# Side-chain requirements of a nanobody directed at a Chloroflexota RNA-binding protein

The target is an RNA-binding protein from unclassified Chloroflexota, or possibly one domain of it.

Target sequence: MRPLAEVLRGTLEALGITRDVARAGAVQAWPSVARACIGAEDAARTRALRVDGDTLIVAVPSPVLAQELRLRSEDLRAELFRLAPESSVRAVRFVPR

Starting nanobody (VHH), numbered sequentially along the chain: DVQLQASGGGSVQAGGSLRLSCVASQNISSFILMGWYRQVPGSQRERVALISDVNSDYAGSVEGRFTISRDNAKNSIYLQMNNLKPEDSAVYYCRAFQKTDYWGQGTQVTVSS

Structure prediction before any mutation:
Amino acid sequence: MRPLAEVLRGTLEALGITRDVARAGAVQAWPSVARACIGAEDAARTRALRVDGDTLIVAVPSPVLAQELRLRSEDLRAELFRLAPESSVRAVRFVPR
Amino acid sequence: DVQLQASGGGSVQAGGSLRLSCVASQNISSFILMGWYRQVPGSQRERVALISDVNSDYAGSVEGRFTISRDNAKNSIYLQMNNLKPEDSAVYYCRAFQKTDYWGQGTQVTVSS
Repeated sequence: MRPLAEVLRGTLEALGITRDVARAGAVQAWPSVARACIGAEDAARTRALRVDGDTLIVAVPSPVLAQELRLRSEDLRAELFRLAPESSVRAVRFVPR
Repeated sequence: DVQLQASGGGSVQAGGSLRLSCVASQNISSFILMGWYRQVPGSQRERVALISDVNSDYAGSVEGRFTISRDNAKNSIYLQMNNLKPEDSAVYYCRAFQKTDYWGQGTQVTVSS
């Protein structure tokens, strides 16, 4: 039973505050997600920029590394869900910058 | 169904060179990505180099010393390793991806000081 918490949550969701906090959580989780999937050196060559819709946007300057990360999309999403489950991010997109 | 055979490992002194070869049982033009990885016992396998059709990428510790290349006519990729260091000692594995990953059995590289 959560009558006050449900009302507060509904109000915050109407204002988008909970969504913004959760999306910031996904951006902050990215370094750990990347390290778990591709190792620390390669992860350091990536940077999460923002969440657009349900998609985390990540800068990866290397075209070959971006291709490797695309092949690991399921592992990346699983780890992102583990570390930032409230974010509602369902995909990761890689951009050259 | 895809077989990868890595070869060319051996023992060399620091500063020496080796060339690794990886021969695939099918046309390598069908792979999205190929590469070389290495593993020291007790550690996770780490990426050394990746190659696609037109691009390659290297681990920072080997950039400038190692060169990955491909020869579609021989269904092979290569790793030219120059200025070898003792920390390059590992089992080297080739990798190819089409719809799933395929791995070679590995070839041992040992660099003595």

Every structure and binding outcome described here is computed, and none comes from a measurement.

## The CDR contacts around target Val64 and Glu68

The first mutant is N55L+D57V+R95N. In the starting nanobody, Asn55 of CDR2 rests against target Pro63 and Val64, and Arg95 of CDR3 forms a salt bridge with target Glu68. Binder Asp57 pairs with the target's Arg45, hydrogen-bonds to its Ser62, touches its Val64 and lies near its like-charged Asp42. In silico, these swaps should sharply lower affinity, so the starting design remains the current lead. No reliable binding mode emerges. The loss of salt bridges is a plausible cause, although no single swap can be blamed.

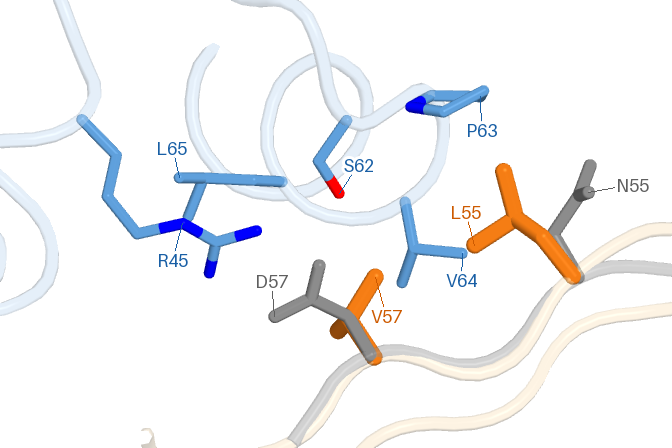
D57V and N55L laid onto the starting pose near target Arg45, Ser62, Pro63 and Val64, with old side chains gray, new ones orange and target residues blue. Dashes in these pictures mark polar contacts in a single prediction; a bond that most other predictions lack is treated as absent in the text.

L50H replaces a CDR2 leucine that lies against target Val64 and Glu68. Its predicted effect on binding, judged against the current lead, is a large reduction. The nanobody can no longer be placed with confidence, perhaps because the more polar histidine is a poor partner for the target's valine.

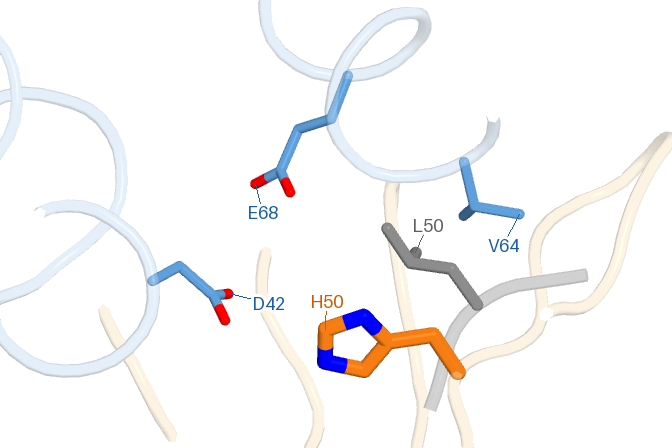
L50H beside target Asp42, Val64 and Glu68.

L33S+D57Q+F97V spans all three CDRs. Binder Leu33 contacts target Glu68 and Leu71, Asp57 holds target Arg45 and Ser62, and Phe97 also leans on target Leu71. Our model estimates that the combination greatly diminishes binding, and it finds no dependable pose. The smaller side chains probably uncover the target's leucine while glutamine forfeits a salt bridge, but these effects cannot be separated.

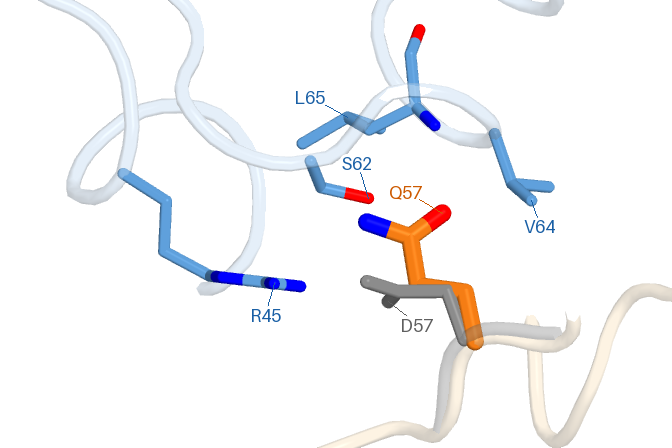
D57Q overlaid on the starting pose, with target Arg45, Ser62, Val64 and Leu65.

R95I changes only the arginine that pairs with target Glu68. In silico, it should lower affinity steeply. The bound arrangement becomes uncertain, which suggests that the glutamate needs a positive partner here and that a hydrocarbon cannot substitute.

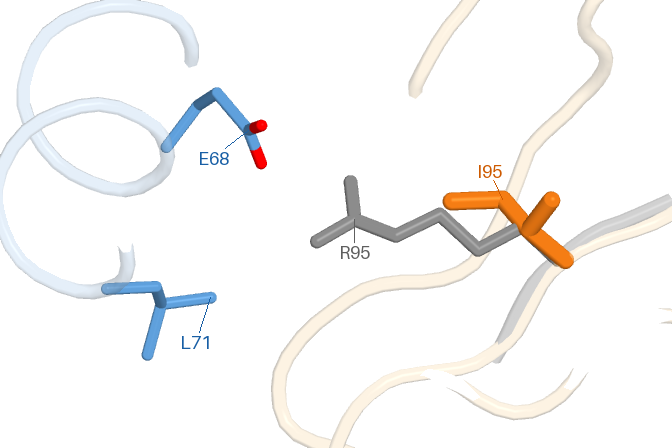
R95I overlaid on the starting pose, with target Glu68 and Leu71.

## CDR1 and the surface from target Ser62 to Leu71

I32H alters a CDR1 isoleucine that sits against target Gln67. The computed effect on binding is a reduction. His32 only grazes the glutamine, and its rigid ring may fit this spot too poorly to offer anything in exchange.

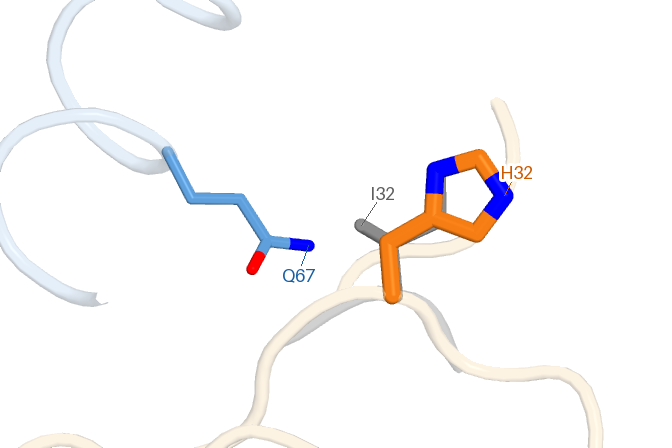
I32H next to target Gln67.

S30D places an acid at a CDR1 position with no persistent target contact. Our model estimates that binding is essentially unchanged, and the swap is not kept. Asp30 also stays clear of the target, which probably explains the tolerance.

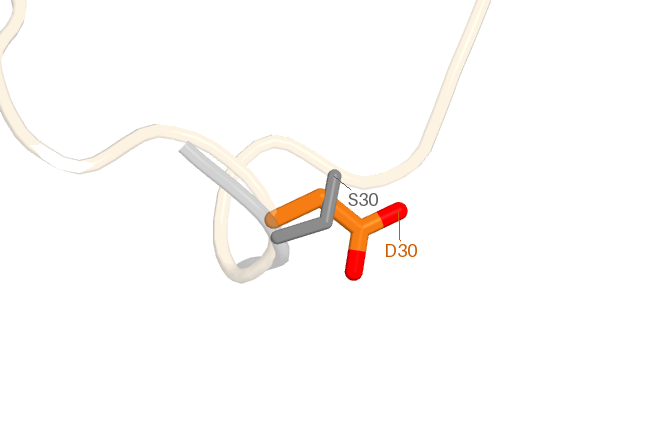
S30D, with no target residue near enough to be drawn.

I32L+S56M+R95Y changes the isoleucine beside target Gln67, a CDR2 serine that brushes target Val64, and the arginine paired with target Glu68. In silico, the set should lower affinity greatly, and no trustworthy complex results. Given R95I, losing the arginine could be enough, so little can be concluded about Leu32 or Met56.

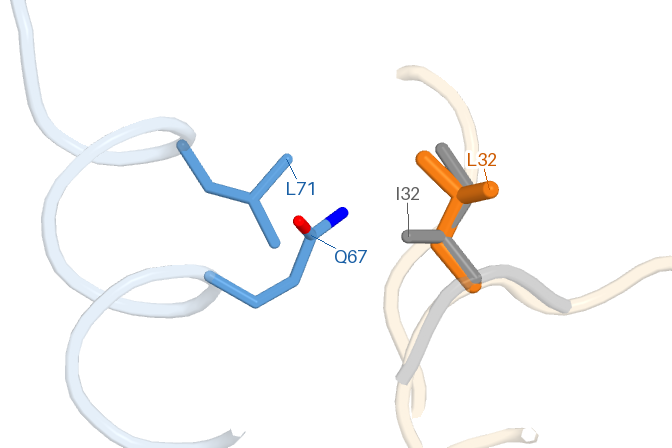
I32L overlaid on the starting pose, with target Gln67 and Leu71.

D57S acts solely on the aspartate that engages target Arg45, Ser62 and Val64. Against the current lead, its predicted effect is a large reduction in binding, with the pose left unresolved. Serine can still form hydrogen bonds and would ease any repulsion from target Asp42, so the carboxylate's charge and reach appear to matter more.

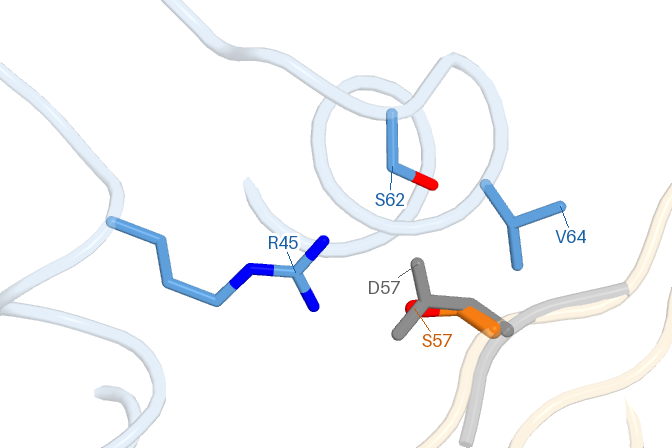
D57S among target Arg45, Ser62 and Val64.

L33R exchanges the leucine lying across target Glu68 and Leu71 for arginine. Our model estimates that this severely diminishes binding, and it settles on no clear orientation. Despite the nearby glutamate, the position seems to need a nonpolar surface, and a long cation might also crowd binder Arg95.

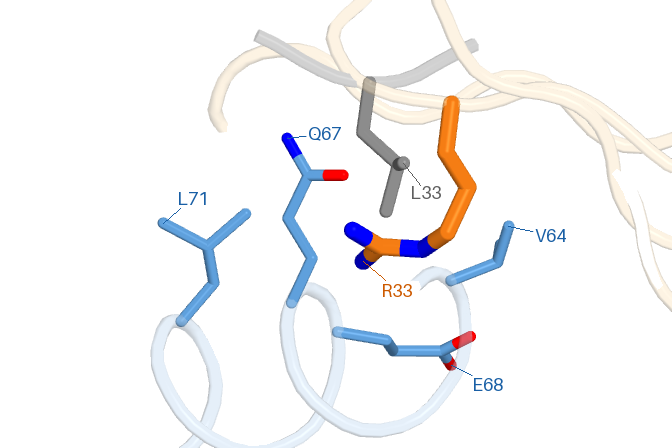
L33R facing target Val64, Gln67, Glu68 and Leu71.

## The central patch and the edge at target Glu41

L50W+S52M+F97W enlarges side chains in CDR2 and CDR3. Binder Leu50 contacts target Val64 and Glu68, Ser52 scarcely reaches target Val64, and Phe97 covers target Leu71. In silico, the swaps should raise affinity, and this mutant becomes the current lead. Trp50 keeps the leucine's contacts and adds target Leu65, Met52 stretches across target Pro63, Val64 and Gln67, and Trp97 stays on target Leu71. Fuller coverage of a largely nonpolar patch is the likely benefit, though this mutant does not show each swap's share.

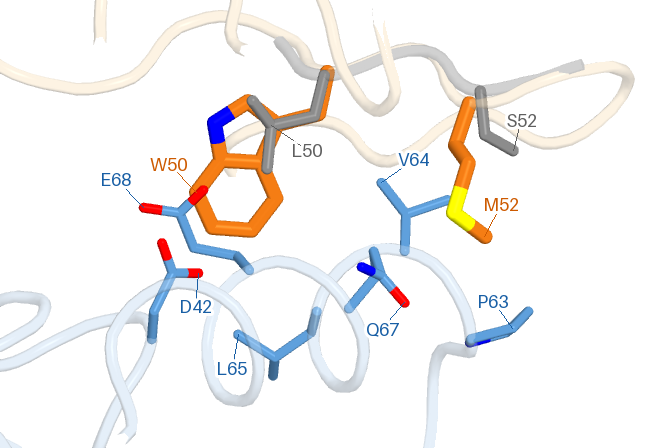
L50W and S52M with target Asp42, Pro63, Val64, Leu65, Gln67 and Glu68.

A59R lengthens a CDR2 alanine that makes only glancing contact with target Glu41. The modelled effect on binding is an improvement, and the swap joins the current lead. Arg59 lies along the glutamate and forms a salt bridge with it, while binder Trp50 gains contact with target Asp42. Arginine appears to supply both the length and the charge that this acidic edge can use.

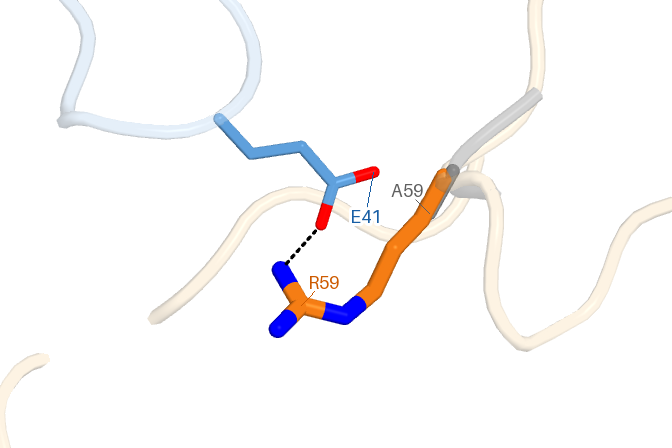
A59R beside target Glu41.

I32W+N55I+R95N is made on this new background. Binder Ile32 now touches target Gln67 and Leu71, Asn55 only skims target Pro63 and Val64, and Arg95 pairs with target Glu68 while lying near target Arg72. Our model estimates that the swaps greatly diminish binding, and it yields no credible pose. As with every earlier replacement of Arg95, the lost salt bridge is a likely cause, though the other swaps may contribute.

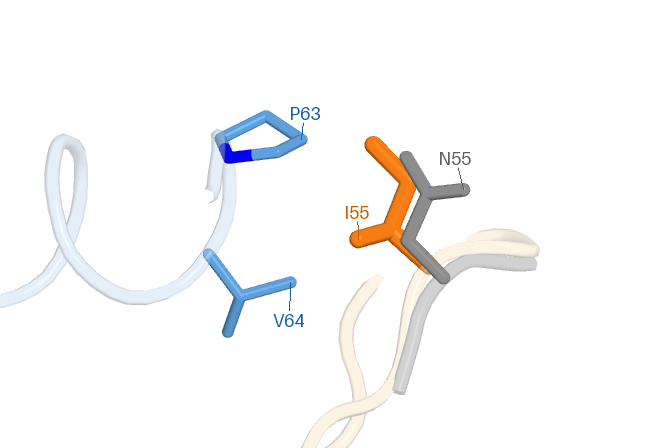
N55I overlaid on the current lead's pose, with target Pro63 and Val64.

M52S restores serine where methionine spans target Pro63, Val64 and Gln67. In silico, the reversion should lower affinity substantially. Ser52 retains only a faint contact with the valine. This isolates Met52 as an important part of the current lead, probably because its flexible nonpolar chain fills space that serine cannot.

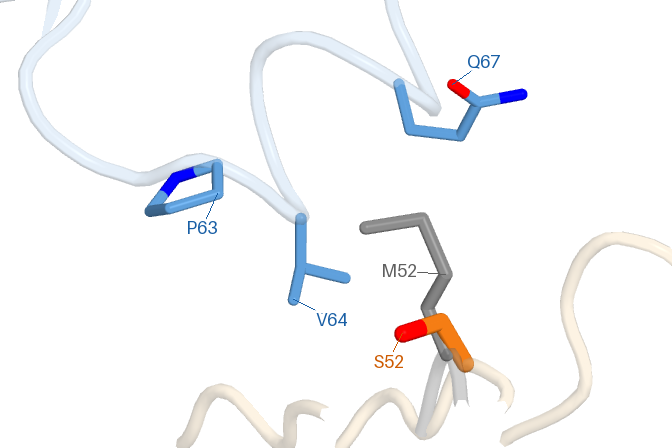
M52S opposite target Pro63, Val64 and Gln67.

W50K replaces the indole that contacts target Asp42, Val64, Leu65 and Glu68. The predicted effect is a large reduction in binding, and no well-defined complex remains. The flanking acids might seem to invite lysine, but this result and L50H both suggest that covering the nonpolar residues matters more.

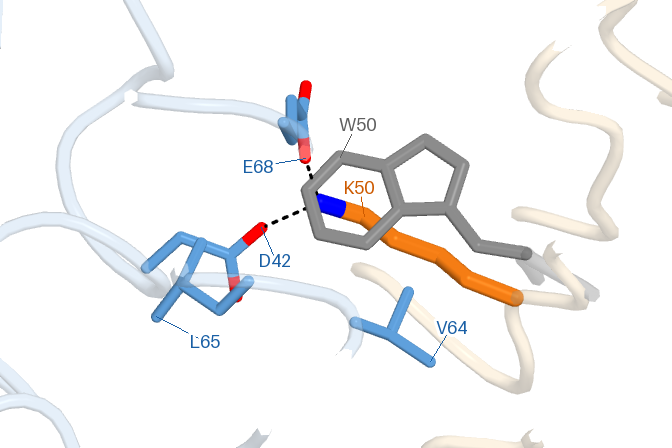
W50K amid target Asp42, Val64, Leu65 and Glu68.

R59D reverses the charge of the residue paired with target Glu41. Our model estimates that it strongly diminishes binding, leaving the nanobody's placement in doubt. Since alanine here was compatible with a defined pose, aspartate probably adds repulsion to the loss of the salt bridge.

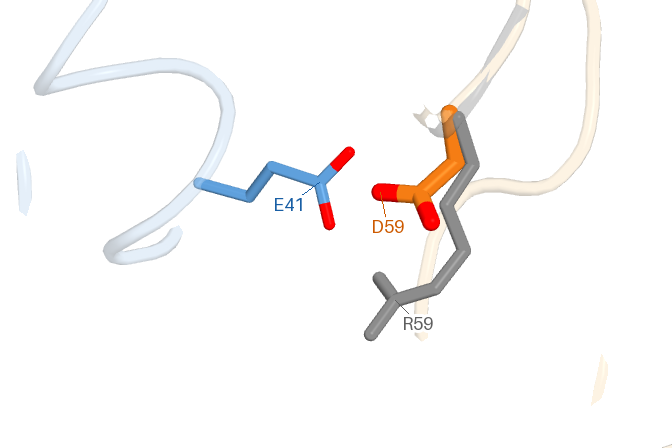
R59D overlaid on the current lead's pose, with target Glu41.

W50L+N55G+T100G shrinks the tryptophan covering target Asp42, Val64, Leu65 and Glu68. It also strips the side chains from binder Asn55, in light contact with target Pro63 and Val64, and from Thr100 of CDR3, which has no lasting contact. In silico, the combination should lower affinity, so the current lead stands. Leu50 reaches only target Val64 and Glu68, Gly55 grazes that valine, and Gly100 remains uninvolved.

Contacts also shift elsewhere. Binder Tyr37 hydrogen-bonds to target Glu68, and backbone hydrogen bonds link binder Tyr58 to target Arg45 and binder Ser61 to target Glu41. The binder's Ile32, Leu33 and Asp57 draw away from target Gln67, Glu68 and Asp42, respectively. The new bonds seem not to make up for the lost packing, although the glycines may carry a cost of their own.

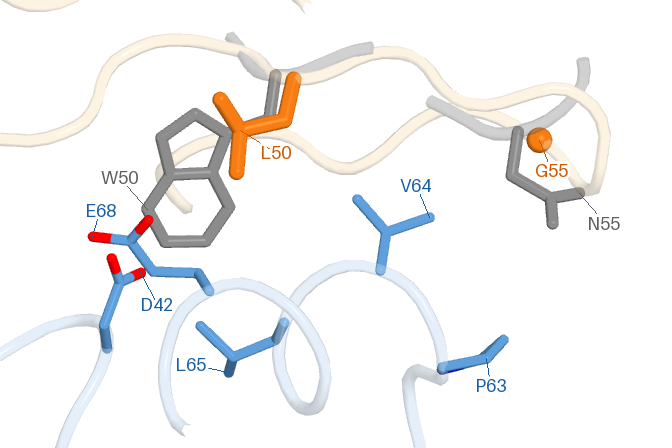
W50L and N55G with target Asp42, Pro63, Val64, Leu65 and Glu68.

## CDR1 beside target Gln67 and Leu71

I32K puts lysine in place of the isoleucine touching target Gln67 and Leu71. Judged against the current lead, the computed effect on binding is an improvement, and the swap is kept. Lys32 stays against the leucine, loses the glutamine contact and forms no salt bridge, so the contacts do not explain the gain. They also suggest that weaker contact with target Gln67 is not the whole explanation for I32H.

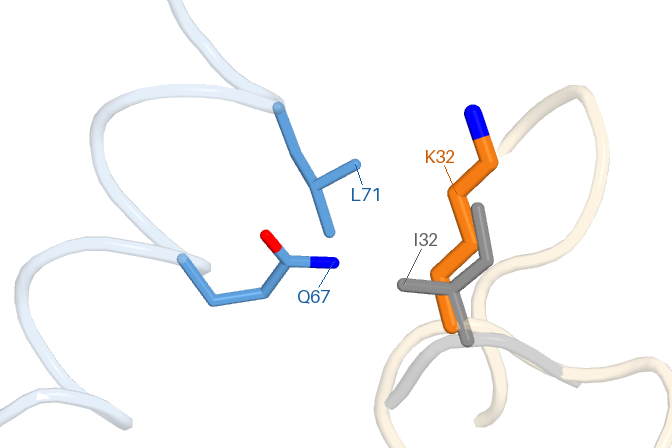
I32K beside target Gln67 and Leu71.

## The interface as a whole

The best design overall carries I32K+L50W+S52M+A59R+F97W. It is predicted to bind far better than the starting nanobody, and its interface is modelled with confidence.

Final sequence: DVQLQASGGGSVQAGGSLRLSCVASQNISSFKLMGWYRQVPGSQRERVAWIMDVNSDYRGSVEGRFTISRDNAKNSIYLQMNNLKPEDSAVYYCRAWQKTDYWGQGTQVTVSS

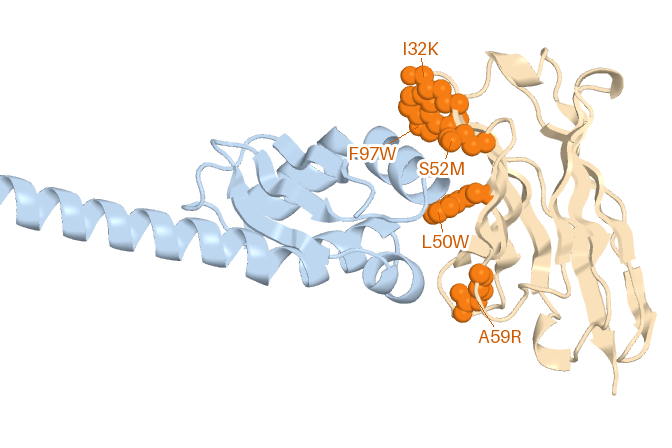
The whole final complex, with the target pale blue, the binder pale orange and the side chains that differ from the start as orange spheres.

The predictions favor a binder that covers the target's nonpolar helical surface and pairs with the charges around it. Over target Pro63, Val64 and Leu65, they prefer large hydrophobic side chains, namely Trp50 and Met52. Target Leu71 is covered by binder Leu33 and an aromatic residue at 97, although tryptophan is never tested alone against phenylalanine there. At position 32, lysine is preferred to isoleucine, and histidine is disfavored. The favored charge pairs join binder Asp57 to target Arg45, binder Arg59 to target Glu41, and binder Arg95 to target Glu68. In the framework, Arg47 pairs with target Asp42 and Gly60 makes a backbone hydrogen bond to target Glu41, but neither is varied.

The same predictions argue against neutralizing Asp57 or Arg95, placing an acid at 59, or shortening Met52 to serine. They also disfavor polar or charged side chains at 33 and 50, even when a target acid lies close by.